Editing a helical minibinder against LprI

The starting design was a 63-residue minibinder with three helices, set against a lysozyme inhibitor LprI family protein from Pseudoalteromonas. All structures and binding outcomes described here were predicted by computation, and none was measured.

Target sequence, possibly one domain of the protein: MKLLPLLLILFTLDVNASCNDSVDQIGYRICIAQKAEATQKAVEKEQARLLNKIKSWEQEPEFRNETIKLFEKAVKSFESYKQHQCDYEWSAAAGGNGGSSMAASCMIKLNSQYLDFLKTQLGWYESY

Starting binder sequence: MSPLESAIRFFLRMRIGRYLSNNSDNDDDEETIDKIADAIMAALREAAKSGSDKALREFLELI

Predicted structure:
Amino acid sequence: MKLLPLLLILFTLDVNASCNDSVDQIGYRICIAQKAEATQKAVEKEQARLLNKIKSWEQEPEFRNETIKLFEKAVKSFESYKQHQCDYEWSAAAGGNGGSSMAASCMIKLNSQYLDFLKTQLGWYESY
Amino acid sequence: MSPLESAIRFFLRMRIGRYLSNNSDNDDDEETIDKIADAIMAALREAAKSGSDKALREFLELI
């Protein structure tokens, strides 16, 4: 029980911590843009890896093909959810470039959480 | 592309994506978003060619 609160504290760390060392607002915005693009590329790479695992899955073709279709729909649903959630957080931040910075931070957070999820799924299709 | 220009392009893409999402039933036409962002970046580079990065830094503060 006591170890669980410590783990929760670790999970609440600011996903933009490395960018907080920037000396001004422009440097910060360059940093979060770079990080958002990097996490997006990482998501796309892991999605491609997982799709290849599903395509190589030793399973009846009917079940394998259905899993591919559902995975591709889940990918599109995540991108749509991410767009809408981050637009919502943008609007809640009000005026100036603070909203678009909040939206970038939202993308980093959601991509990072999704990456962890995708990595656990790679083991589902391991061949023996 | 410089880190400054890459950041400008990133935030432009986000604004274009938000606009298209709000004004269309089409989700995420990445090719269209990229084409619009590249056209705007080309115009920004032309407008800033006689100056320093000051104009680009000020523009990044606005978006």

The binder lay against a mostly helical surface. In its first helix, A7 rested on target I30; F10 on A33, A36, E37, A104 and M107; and F11 on R29, I32, S100 and A104. Binder M14 met target W90, A103, A104 and M107, while binder R15 and R18 flanked W90, with R18 also reaching D87. In the third helix, R57 formed a salt bridge with target D24 and, like L60 and E61, lay against target I26. Backbone hydrogen bonds linked binder L60 to R29, E61 to N97, and the terminal I63 to R29 and S100. Each design was compared with the parent sequence, meaning the best one up to that point.

1. P3Y/F11L/R18Y/D28H was predicted to weaken binding greatly. In the first helix, Y3 gained a hydrogen bond to target Q34, and Y18 added target S91 to its neighbours. Loop residue H28 bonded to target Q83 and D87. However, L11 lay only on target R29 and A33, giving up I32, S100 and A104, and binder F10 and M14 also lost packing. New polar contacts apparently could not offset a looser centre, although no single edit could be blamed.

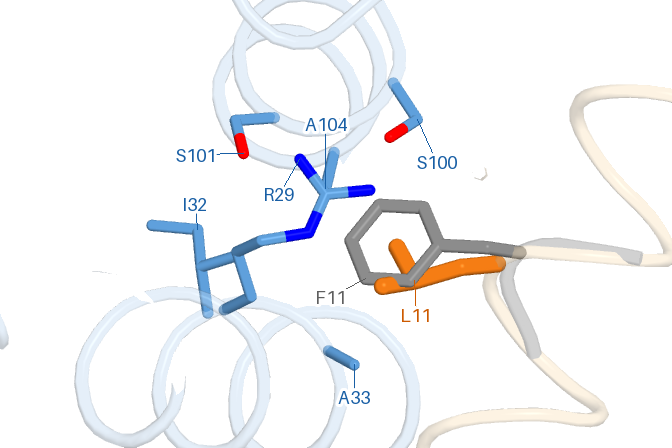
F11L beside target R29, I32, S100 and A104, with the old side chain gray, the new one orange and target residues blue. The close-ups each come from a single predicted structure, whose polar contacts are dashed; the text counts only contacts that most of the models share.

2. With F11I/D27E/L60M/E61T, predicted affinity was much lower. Loop residue E27 formed a salt bridge with target K76, and M60 extended to target I30. Yet I11 retained only S100 of the phenylalanine's partners, and T61 lost the bond to target N97 and merely grazed I26. A short, branched isoleucine probably could not cover the same surface as the ring, but the third helix had also lost contacts.

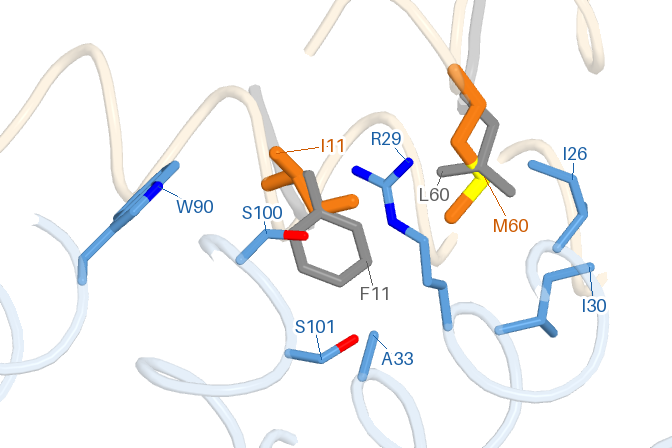
F11I and L60M near target I26, R29, I30 and S100.

3. S21H left predicted affinity essentially unchanged. The serine, in the first helix, had only brushed target Q83 and H84, and the histidine only brushed Q83. With no firm interaction made or broken at this position, the starting design remained the parent sequence.

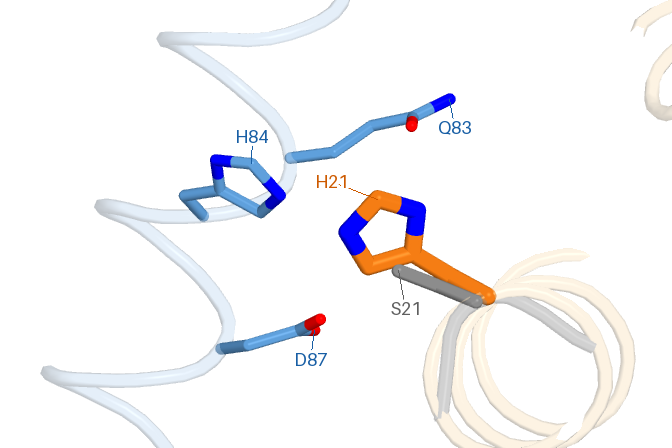
S21H beside target Q83, H84 and D87.

4. F11E/R15S/L60I/E61V was about as likely to bind as the parent sequence, by the model, and was not kept. E11 traded most of the ring's packing for a salt bridge with target R29 and a hydrogen bond to S100. S15 let go of target W90, I60 kept the leucine's contacts, and V61 lost the bond to target N97. Meanwhile, binder R18 formed a salt bridge with D87, and binder G17 and S21 bonded to Q83 and H84. These polar gains may have balanced the losses.

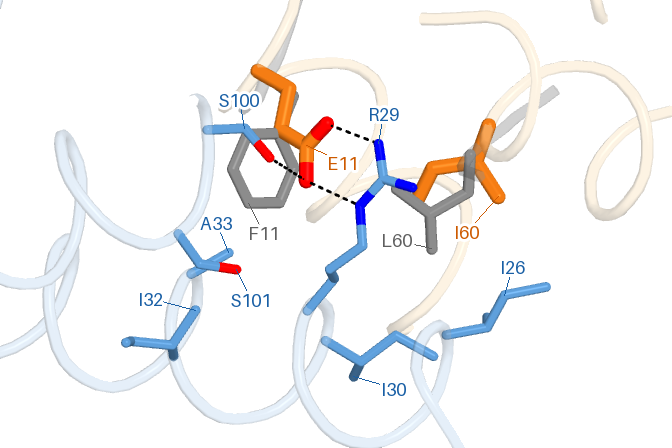
F11E and L60I near target I26, R29, I32 and S100.

5. F10Y was expected to have little effect on affinity and was set aside. The tyrosine stayed on target A33, A36 and E37 but no longer packed against A104 or M107, while binder F11 picked up A33. The site appeared to tolerate an added hydroxyl without rewarding it.

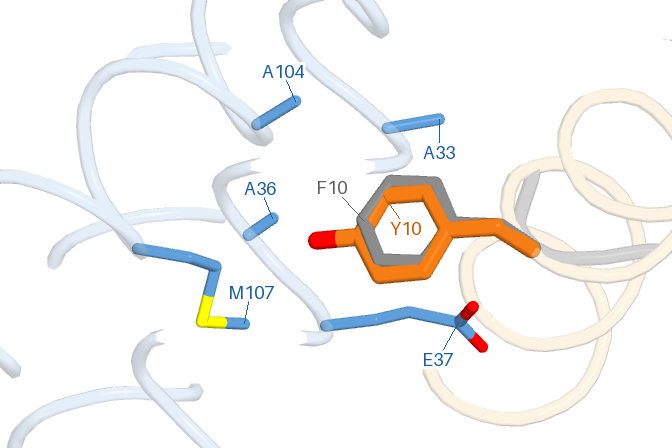
F10Y among target A33, A36, E37, A104 and M107.

6. S21R was predicted to improve binding. Where serine had scarcely reached the target, arginine lay along Q83, hydrogen-bonded to it and formed a salt bridge with D87. Its length and positive charge probably supplied what serine and histidine had lacked beside this acidic residue. This design became the parent sequence.

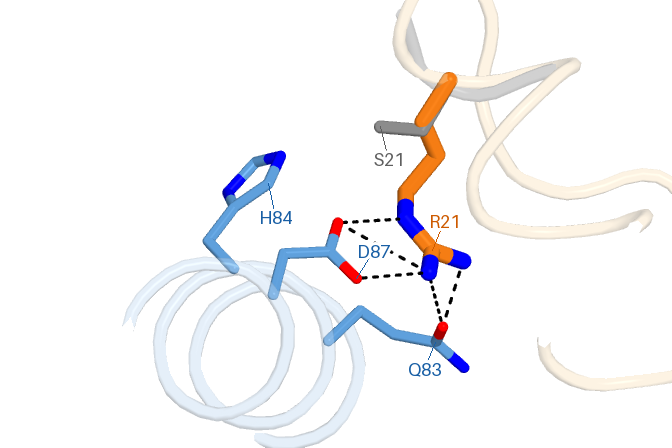
S21R beside target Q83, H84 and D87, with the old binder laid onto the new pose.

7. A7L/F11L/M14I/D28Q was expected to reduce affinity sharply. L7 added target R29 to its contact with I30, but L11 made only glancing contact, and I14 kept target W90 and M107 while losing A103 and A104. Q28 had no stable partner. The backbone bonds of binder L60 and E61 also disappeared, suggesting that reshaping the first helix's contact face had unsettled the third helix too.

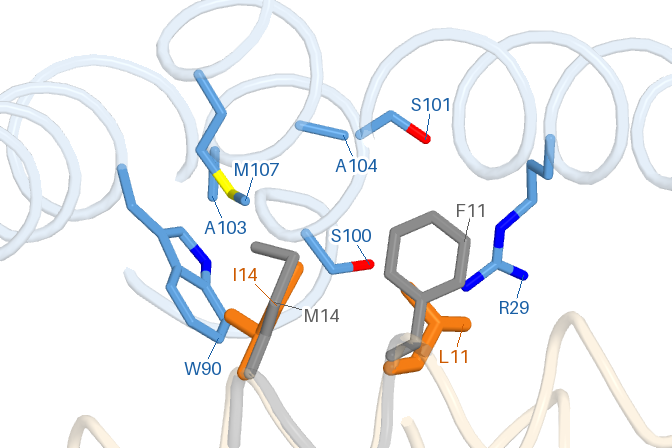
M14I and F11L near target R29, W90, S100, A103, A104 and M107.

8. For M14L/R15H/D28A/E61L, predicted affinity was higher. L14 retained target W90, A104 and M107, and H15 lay on W90 as arginine had. A28 lost only a faint contact with target Q83. L61 preserved the bond to target N97 and packed against Q25 as well as I26. A nonpolar leucine plausibly suited I26 better than glutamate did, but the contributions could not be separated. All four edits joined S21R in the parent sequence.

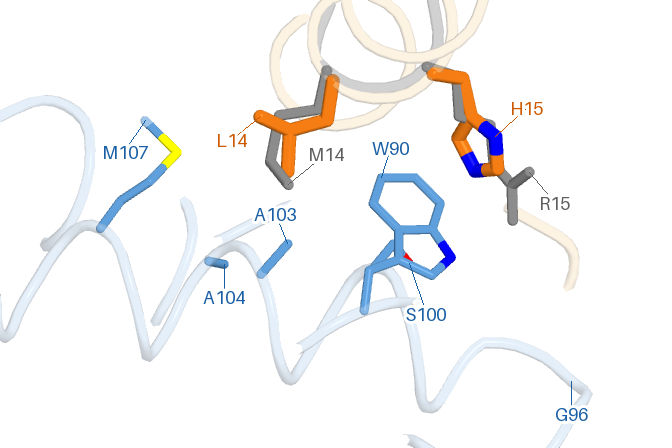
M14L and R15H near target W90, A103, A104 and M107.

9. K35R made no appreciable difference to predicted binding and was not adopted. Neither lysine nor arginine at this position in the second helix held a contact with the target, so the edit simply exchanged positive charges away from the interface.

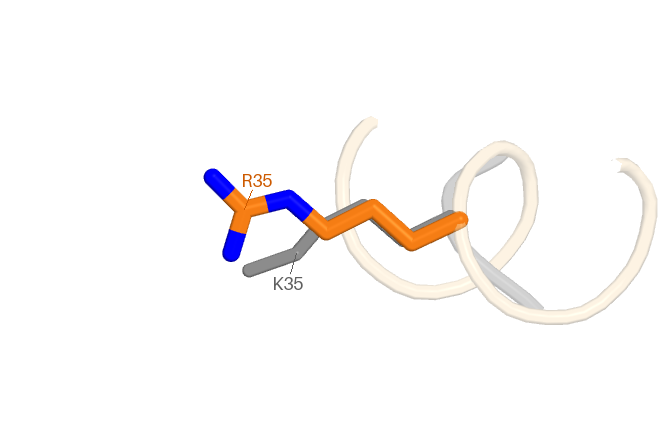
K35R, with no target residue close enough to be drawn.

10. F11N was predicted to impair binding. Asparagine offered a hydrogen bond to target S100 but gave up the ring's packing on R29, I32, S100 and A104. Binder L60 and I63 also lost their backbone bonds to R29. This isolated edit suggested that the ring both covered the site and steadied R29. Unlike the glutamate of design 4, neutral asparagine could offer R29 no salt bridge in return.

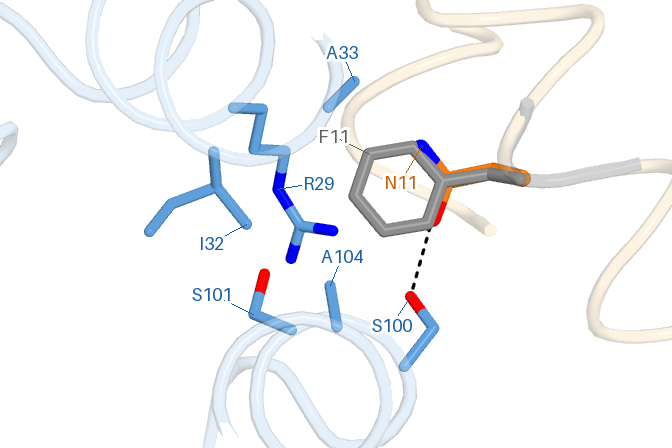
F11N beside target R29, I32, S100 and A104.

11. P3Y/L4Y/E30F/R57E was less likely to bind, by the model. Near the binder's N-terminus, faint contacts became firmer, with Y3 on target I30 and Y4 on I26 and I30. In the second helix, F30 packed on target E79, replacing a close approach of like charges. But E57 lost the salt bridge to target D24, and binder L60 and I63 lost contacts with R29. The added bulk may have displaced the binder's C-terminal end, though the cause was not isolated.

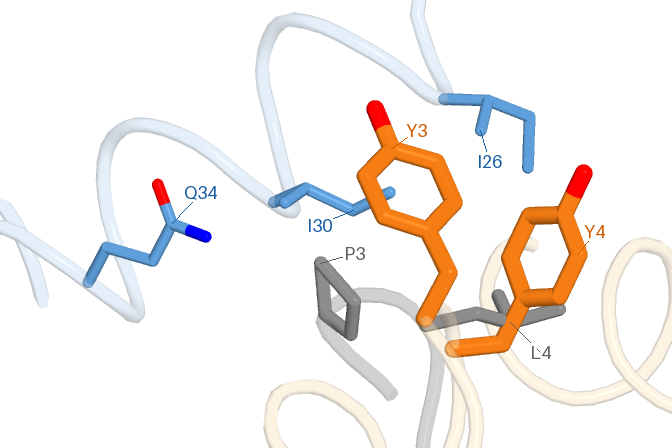
L4Y and P3Y near target I26, I30 and Q34.

12. E30K neither raised nor lowered predicted affinity noticeably. It removed the negative charge near target E79, but the lysine formed no lasting contact of its own. The apparent repulsion had probably cost little, and the parent sequence kept E30.

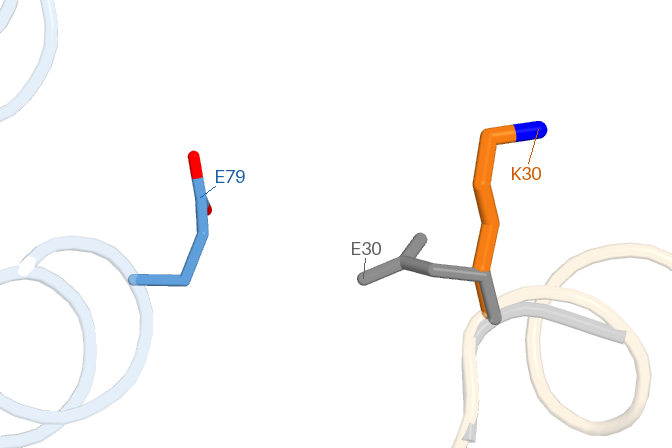
Binder edit E30K near target E79.

13. F11N/H15Y/R57E/I63L was predicted to weaken binding. N11 again kept only a hydrogen bond to target S100, while Y15 lay on both W90 and S100. E57 lost the salt bridge with target D24, L63 bonded to S100 but no longer to R29, and binder L61 lost its bond to N97. Because F11N had been unfavourable alone, it was the likeliest cause, and the accompanying edits did not rescue it.

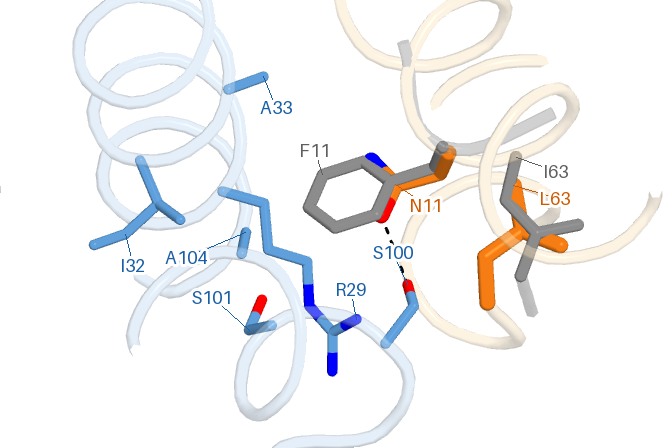
F11N and I63L near target R29, I32, S100 and A104.

14. A7E alone made predicted affinity far lower. Alanine had touched just target I30, whereas glutamate also reached A33 and Q34 and hydrogen-bonded to Q34. Elsewhere, binder F11 lost A104, R21 lost its hydrogen bond to Q83, and L60 lost its packing on R29. A larger, charged side chain against nonpolar I30 and A33 probably shifted the helix, and the charge may have been costly to shield from water.

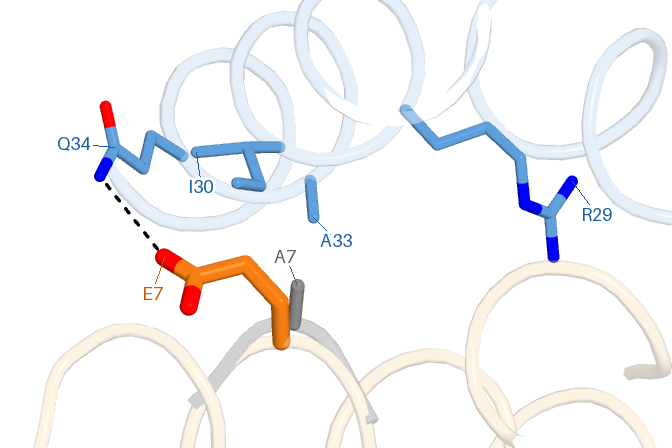
A7E beside target R29, I30, A33 and Q34.

15. R57E left the binder about as likely to bind as before, by the model, and was not carried forward. The salt bridge with target D24 vanished, while glutamate still packed on I26. That bridge therefore seemed dispensable, and its loss alone was unlikely to explain designs 11 and 13.

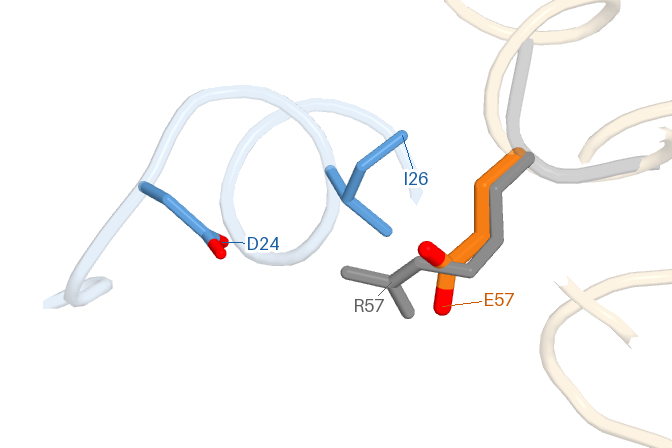
R57E beside target D24 and I26.

16. A7V/F10L/E30D/R57I was expected to reduce affinity. V7 added target A33 to I30, but L10 touched only A33, leaving A36, E37, A104 and M107. D30 had no stable partner, and I57 kept target I26 without the bridge to D24. Binder L60 again lost its packing on R29. Since other edits at positions 30 and 57 had been tolerated, the larger residue at 7 or the missing ring at 10 was the more plausible cause.

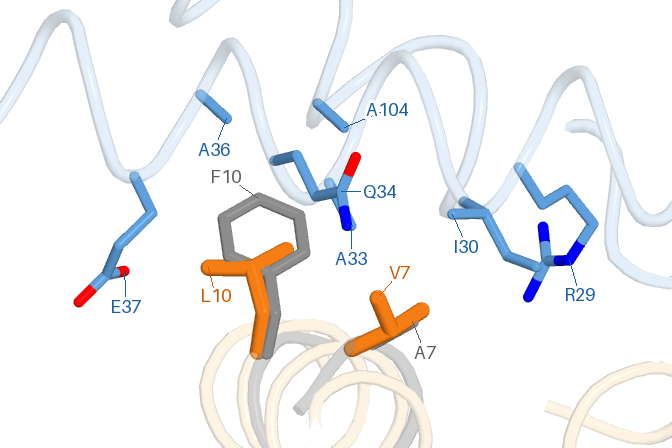
F10L and A7V near target I30, A33, A36, E37 and A104.

17. E30D brought no clear change in predicted binding. The shorter aspartate no longer approached target E79 closely and found no other partner. As with lysine, relieving the like-charge contact gave no evident benefit, and the parent sequence stood.

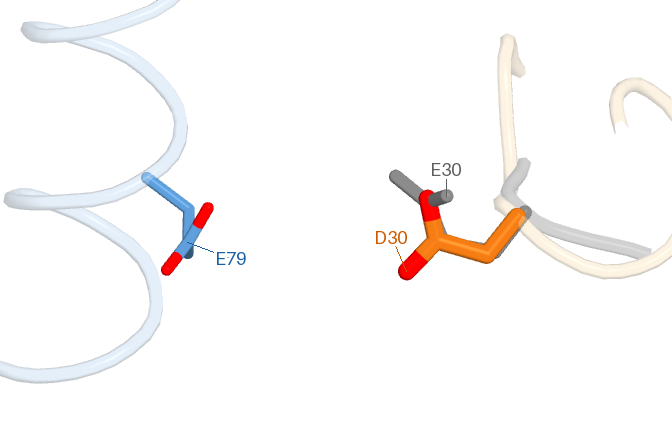
Binder edit E30D near target E79.

The best design overall was design 8, which carried M14L/R15H/S21R/D28A/E61L. Its predicted binding was far stronger than that of the starting design, and its interface was modelled with confidence.

Final binder sequence: MSPLESAIRFFLRLHIGRYLRNNSDNDADEETIDKIADAIMAALREAAKSGSDKALREFLLLI

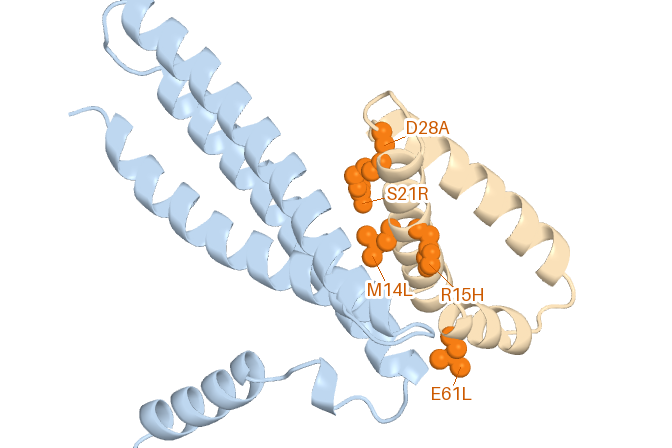
The whole final complex, with the target pale blue, the binder pale orange and side chains that differ from the start shown as orange spheres.

For this target, the predictions favoured a closely fitted first helix: a small alanine at binder position 7 against target I30, an aromatic ring at 10 over A33, A36 and E37, and phenylalanine at 11 between R29, I32, S100 and A104. Leucine at 14 and histidine at 15 suited target W90 as part of a combined edit, alongside the original R18. The clearest single gain came from a long, positive arginine at 21, reaching target Q83 and D87. At the C-terminal end, the favoured arrangement placed leucines 60 and 61 on target I26, with backbone bonds to R29, N97 and S100. Binder positions 30, 35 and 57 offered little to gain with the residues tried.

The predictions argued against glutamate at 7 and asparagine at 11. Less directly, they disfavoured larger nonpolar residues at 7, tyrosines near the N-terminus, and aliphatic replacements for the rings at 10 and 11. Glutamate at 11, paired with target R29, broke even only in company with other edits. New contacts were generally not favoured when they came at the expense of the central packing.